Mutations in a nanobody designed against an Escherichia coli ProQ/FINO family protein

Target, the E. coli ProQ/FINO family protein (possibly one domain of it): HEQAPIPVGVDVYDFFFFPGERRHTGPSPVRWVGRFVKGTFPRQPHWTHEFTHNCVEKVKSLFPHLRAESGGFLPLKIGITNDFAAFLTEHPETELTLDEWSCAISCITTRQVYLLRTAVAGIPRYGLDGLPAGQVSECDAQNARRWLAVREKQKLKMKTMQEQTASTEKIER

Starting nanobody: QVQLVESGGGLVQVGGSLRLSCVVSGSNLIPSKRGWYRQAPGKRREMVADITINGRTEYAGSVKGRFTISRDNAKKTSYLQMNNVKPEDTGVYYCRLSFLRDYWGQGTQVTVSS

The site comprised target residues Ser61, Leu62, Pro64, His65 and Phe87 in helices, and Phe63, His91, Glu93 to Glu95 and Leu128 to Leu131 in loops. The nanobody met it with CDR1 (positions 27 to 31), CDR2 (52 to 54) and CDR3 (99 and 100), numbered sequentially along the chain. All structures and binding effects described here were computed, not measured. Each candidate was made from, and compared with, the best design so far, called the working design.

The first candidate had alanine in place of Ile30, aspartate in place of Leu100 and tryptophan in place of Tyr103. It was a poorer predicted binder, with no reliable pose. Ile30 had rested on the target's Pro64 and Leu100 on its Phe87, while Tyr103 only grazed Asp129. A charge beside Phe87 may have been costly, though no mutation was isolated.

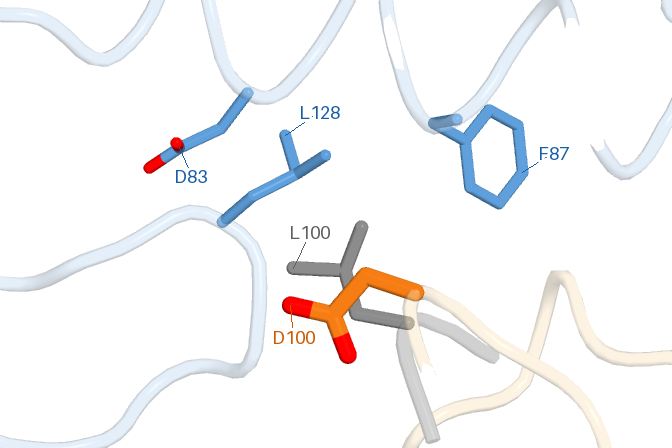
Aspartate in place of Leu100 near target Asp83, Phe87 and Leu128, with the old side chain gray, the new one orange and target residues blue. These views use one predicted model apiece and draw its polar contacts as dashes; a bond that most other predictions lack is treated as absent in the text.

Aspartate in place of Ser98, with serine in place of Tyr103, was predicted to be harmful and left the pose uncertain. These CDR3 residues had only brushed the target's His91 and Asp129, respectively, so lost contacts explained little.

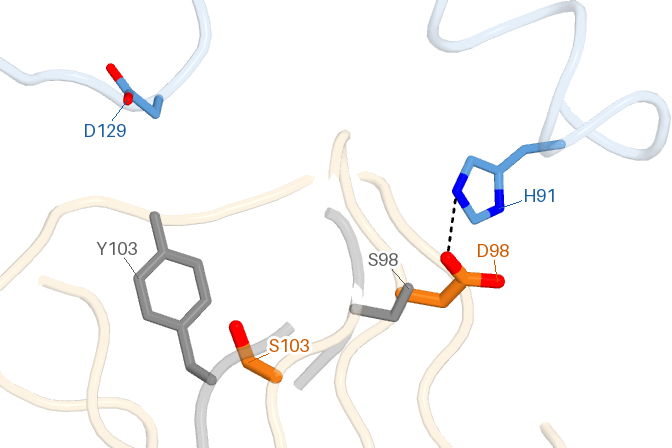
Aspartate in place of Ser98 and serine in place of Tyr103, near target His91 and Asp129.

Arginine in place of Leu29, leucine in place of Ile53 and tryptophan in place of Asn54 were together predicted to be deleterious. No dependable complex emerged. Leu29 had lain against the target's Asp129 and Ile53 against Phe87 and His91. Asn54 had hydrogen-bonded to the backbone of Glu93, a bond that a bulky indole might not reproduce.

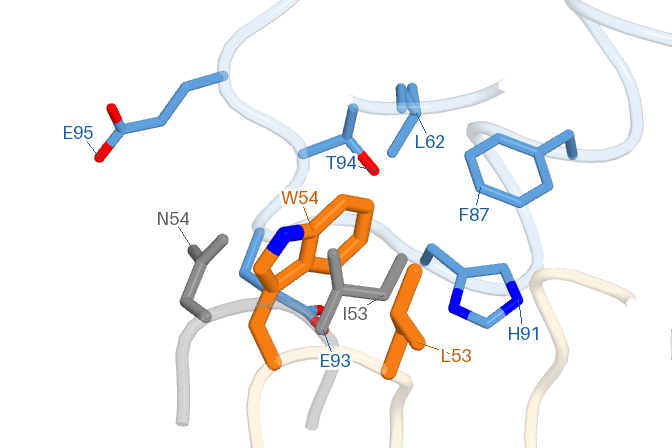
Tryptophan in place of Asn54 and leucine in place of Ile53, near target Phe87, His91 and Glu93 to Glu95.

With serine in place of Thr52, arginine in place of Phe99 and isoleucine in place of Leu100, the nanobody was a poorer predicted binder and could not be placed confidently. Thr52 had touched the target's Glu93, and Leu100 its Phe87. Phe99 had packed against Phe63, Phe87, Leu128 and Asp129, a largely hydrophobic patch probably ill suited to arginine, while its backbone hydrogen-bonded to His91.

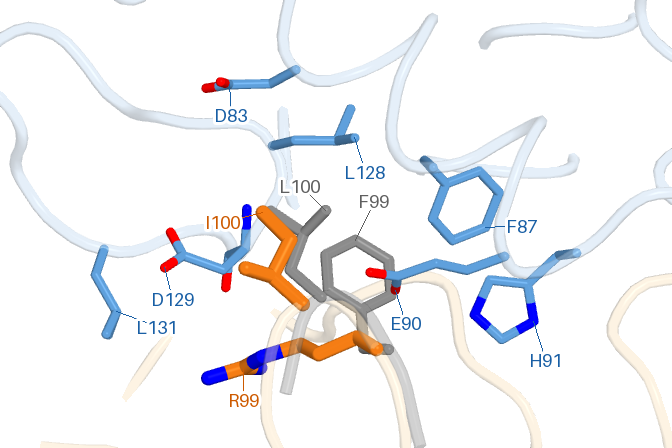
Arginine in place of Phe99 and isoleucine in place of Leu100, near target Phe87, His91, Leu128 and Asp129.

Another candidate combined glycine in place of both Ile30 and Asn54 with leucine in place of Arg56. The set was predicted to be harmful, and its pose was unreliable. Arg56 had made no steady contact, but the glycines removed side chains that had met the target's Pro64, Glu93 and Glu95, and may have loosened both loops.

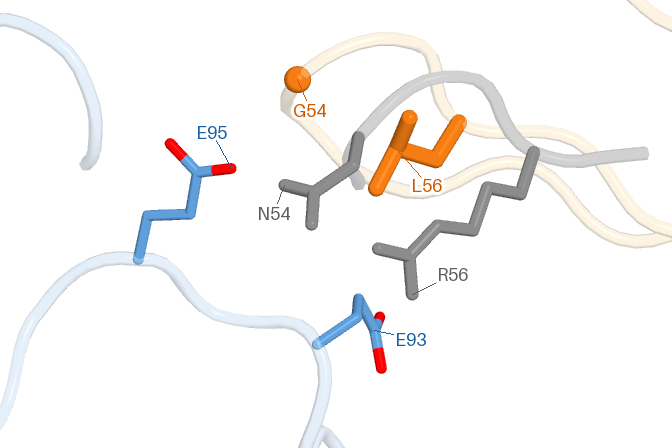
Glycine in place of Asn54 and leucine in place of Arg56, with target Glu93 and Glu95.

Glycine in place of Leu29 and phenylalanine in place of Pro31 gave a poorer predicted binder with no settled pose. Leu29 had contacted the target's Asp129, and Pro31 had nestled among Leu62, Phe63, His65 and Phe87, where a phenyl ring may not have fitted.

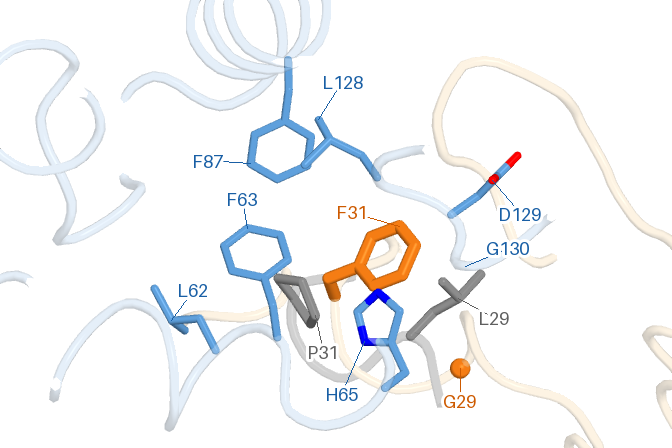
Phenylalanine in place of Pro31 and glycine in place of Leu29, near target Leu62, Phe63, His65, Phe87 and Asp129.

Tryptophan in place of Phe99, paired with isoleucine in place of Leu100, was predicted to be deleterious. The pose was again uncertain. Both original residues had leaned on the target's Phe87, and since both replacements were hydrophobic, shape may have mattered there as well as chemistry.

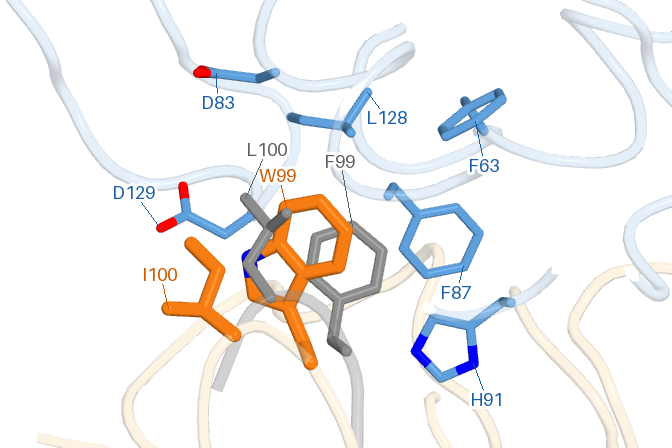
Tryptophan in place of Phe99 and isoleucine in place of Leu100, near target Phe63, Phe87, His91 and Leu128.

Alanine in place of Pro31 and arginine in place of Ile53 produced a far better predicted binder, which became the working design. Ala31 kept the target's Leu62 and Phe87 but gave up Phe63 and His65. Arg53 left Phe87 and His91 to pack on Leu62 and hydrogen-bond to Ser61. Elsewhere, the nanobody's Ser27 reached His65 and its Arg101 formed a salt bridge with Asp129. The loops appeared to have resettled, and neither mutation could be credited alone.

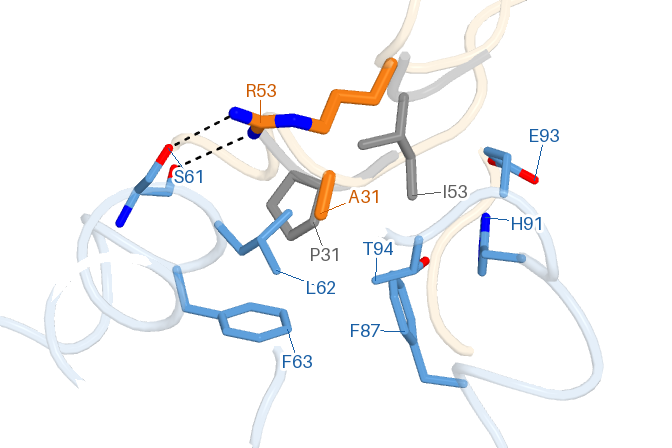
Alanine in place of Pro31 and arginine in place of Ile53, near target Ser61, Leu62, Phe87 and His91.

On its own, arginine in place of Phe99 was predicted to be very harmful, leaving no trustworthy pose. Even the chance of pairing with the target's Asp129 apparently did not compensate for losing the ring that had packed on Phe63, Phe87 and Leu128.

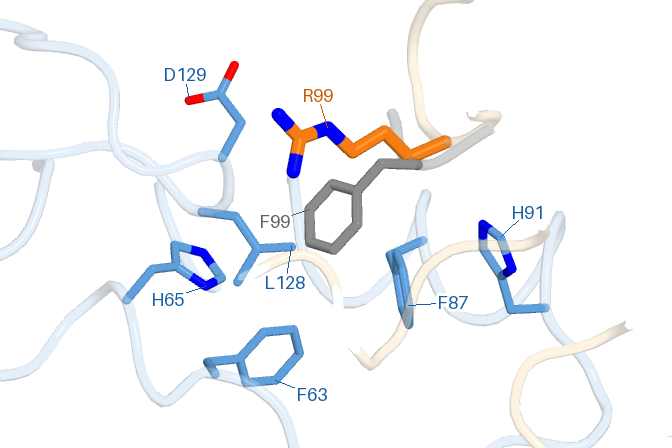
Arginine in place of Phe99, laid onto the earlier design's pose, near target Phe63, Phe87, Leu128 and Asp129.

Tyrosine in place of Arg53 was predicted to be beneficial and was carried forward. It gave up the hydrogen bond to the target's Ser61 but kept Leu62, packed on Glu93 and Thr94, and bonded to the backbone of Glu95. The nanobody's Asn54 also gained a hydrogen bond to Glu95, while Arg101 lost its salt bridge. A broad ring with a polar tip seemed to suit this mixed surface.

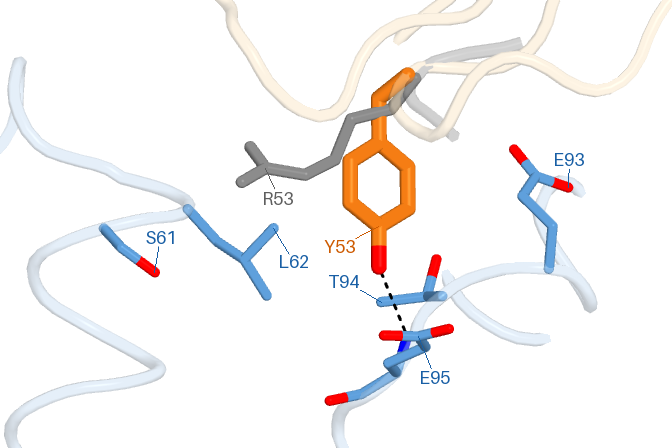
Tyrosine in place of Arg53, near target Ser61, Leu62 and Glu93 to Glu95.

A candidate with glutamine in place of Leu29 and isoleucine in place of Phe99 was a far poorer predicted binder, lacking a credible pose. Leu29 had been touching the target's His65 and Asp129. Making it polar may have contributed, as may removing the ring that spanned Phe63, Phe87 and Leu128.

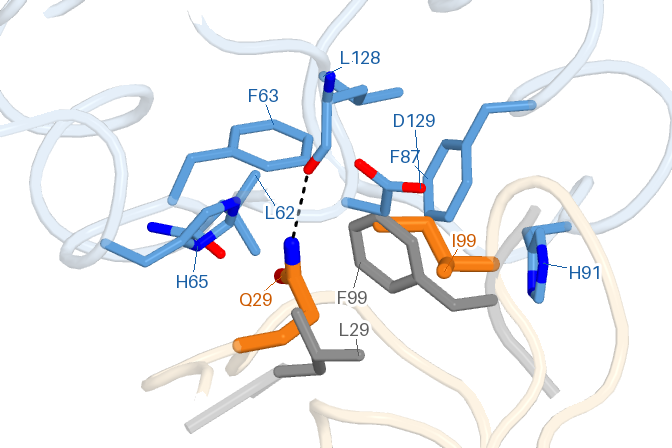
Isoleucine in place of Phe99 and glutamine in place of Leu29, near target Phe63, His65, Phe87 and Asp129.

Valine in place of Phe99 was predicted to be deleterious. It retained the target's Phe87 and Asp129 and the backbone bond to His91, but fell short of Phe63 and Leu128. In CDR1, Asn28 gained Pro64, Ser27 lost His65, and Ala31 traded Phe87 for Phe63 and a backbone bond to Leu62. These adjustments apparently could not make up for the smaller side chain.

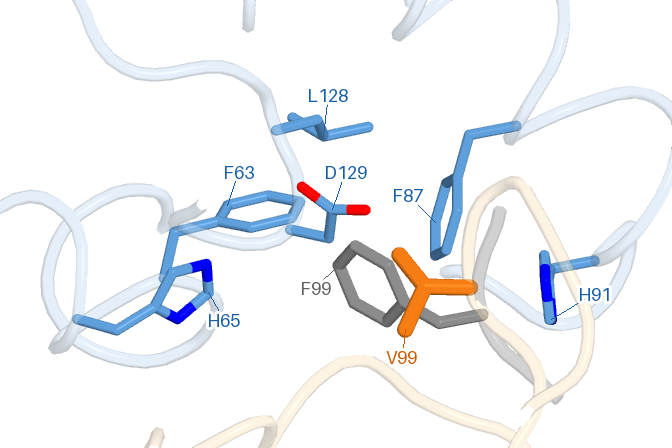
Valine in place of Phe99, near target Phe63, Phe87, His91, Leu128 and Asp129.

Arginine in place of Ile30, serine in place of Ala31 and lysine in place of Tyr53 were jointly predicted to be highly deleterious, and no pose was convincing. Charged or polar groups replaced side chains that had packed on the target's Pro64, Leu62, Phe87 and Thr94. Lost packing plausibly outweighed any attraction to the nearby glutamates.

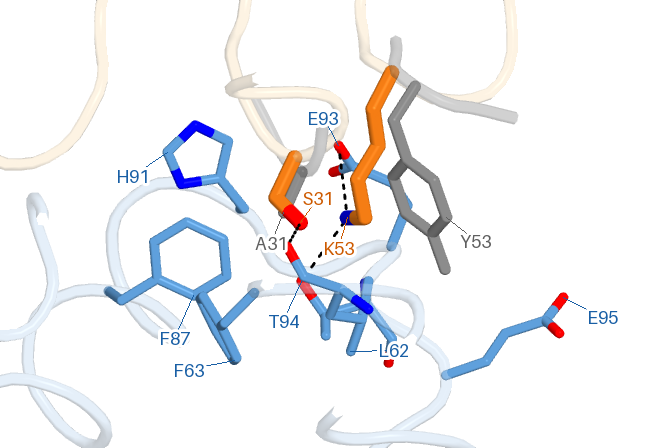
Lysine in place of Tyr53 and serine in place of Ala31, near target Leu62, Phe87 and Glu93 to Glu95.

Lysine in place of Asn54 made a poorer predicted binder. The hydrogen bond to the target's Glu95 became a salt bridge with some packing, while the nanobody's Ala31 lost Phe87. The charge pair may have been worth too little to offset that shift.

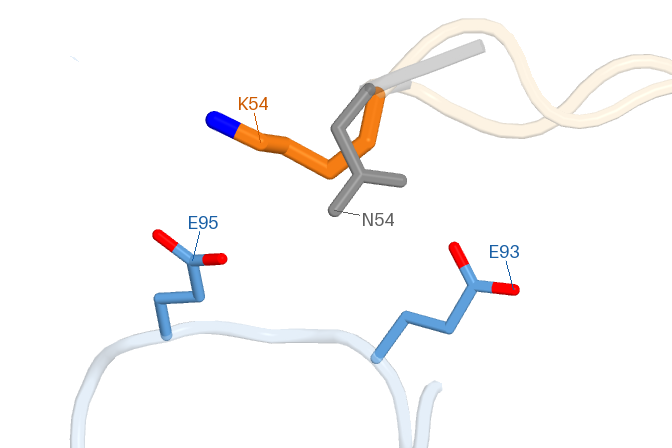
Lysine in place of Asn54, with target Glu93 and Glu95.

Leucine in place of Ser27, valine in place of Ile30 and lysine in place of Arg56 were together predicted to be helpful, and all entered the working design. Leu27 kept the target's His65 and added Gly130, Val30 still covered Pro64, and position 56 remained without steady contact. The nanobody's Asn54 regained its bond to the Glu93 backbone, while Leu29 lost Asp129. Leucine's wider reach was a possible cause, but was not tested alone.

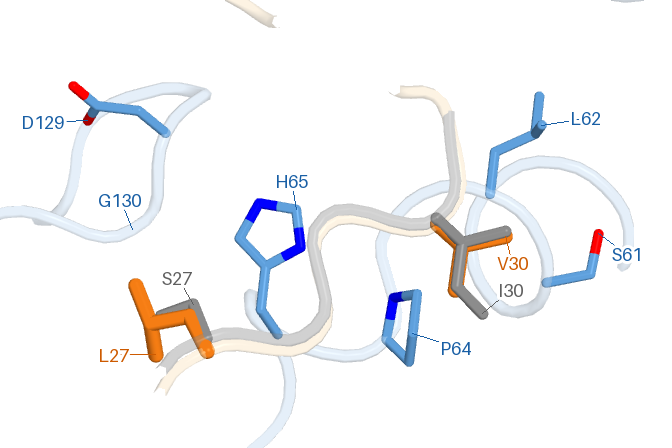
Leucine in place of Ser27 and valine in place of Ile30, near target Pro64, His65 and Gly130.

Leucine in place of Phe99 with tyrosine in place of Leu100 yielded a much poorer predicted binder. Leu99 held the target's Phe87, Asp129 and His91 but lost Phe63, His65 and Leu128. Tyr100 kept only Leu128, whereas Leu100 had also reached Phe87 and Asp129. The nanobody's Ala31 moved from Phe87 to Phe63, and Asn54 lost its bond to Glu93. Thinner CDR3 packing was the likely cause.

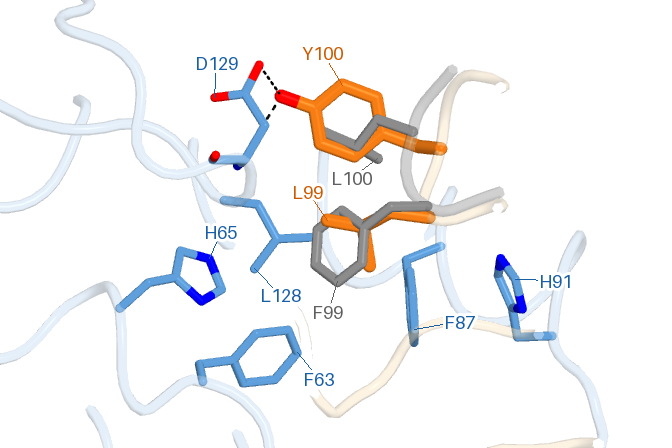
Leucine in place of Phe99 and tyrosine in place of Leu100, near target Phe63, His65, Phe87 and Leu128.

The best design overall carried Leu27, Val30, Ala31, Tyr53 and Lys56. It was a far better predicted binder than the starting nanobody, with a confidently modelled interface.

Final nanobody: QVQLVESGGGLVQVGGSLRLSCVVSGLNLVASKRGWYRQAPGKRREMVADITYNGKTEYAGSVKGRFTISRDNAKKTSYLQMNNVKPEDTGVYYCRLSFLRDYWGQGTQVTVSS

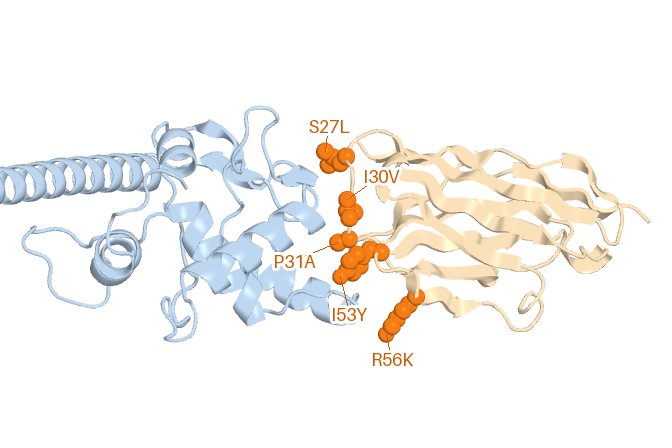
The whole final complex, with the target pale blue, the nanobody pale orange and side chains differing from the start as orange spheres.

The predictions favored phenylalanine at nanobody position 99, spanning the target's Phe63, His65, Phe87, Leu128 and Asp129 with a backbone bond to His91, and leucine beside it at 100. In CDR1 they favored aliphatic residues at 27, 29 and 30 against His65 and Pro64, and a small alanine at 31 against Leu62 and Phe87, although these were only varied in combination. In CDR2 they favored tyrosine at 53 and asparagine at 54, combining packing with neutral hydrogen bonds along Glu93 to Glu95. They disfavored every tested replacement of Phe99, as well as lysine at 54 despite its salt bridge, and, less certainly, glycines in the contact loops or a bulky residue at 31.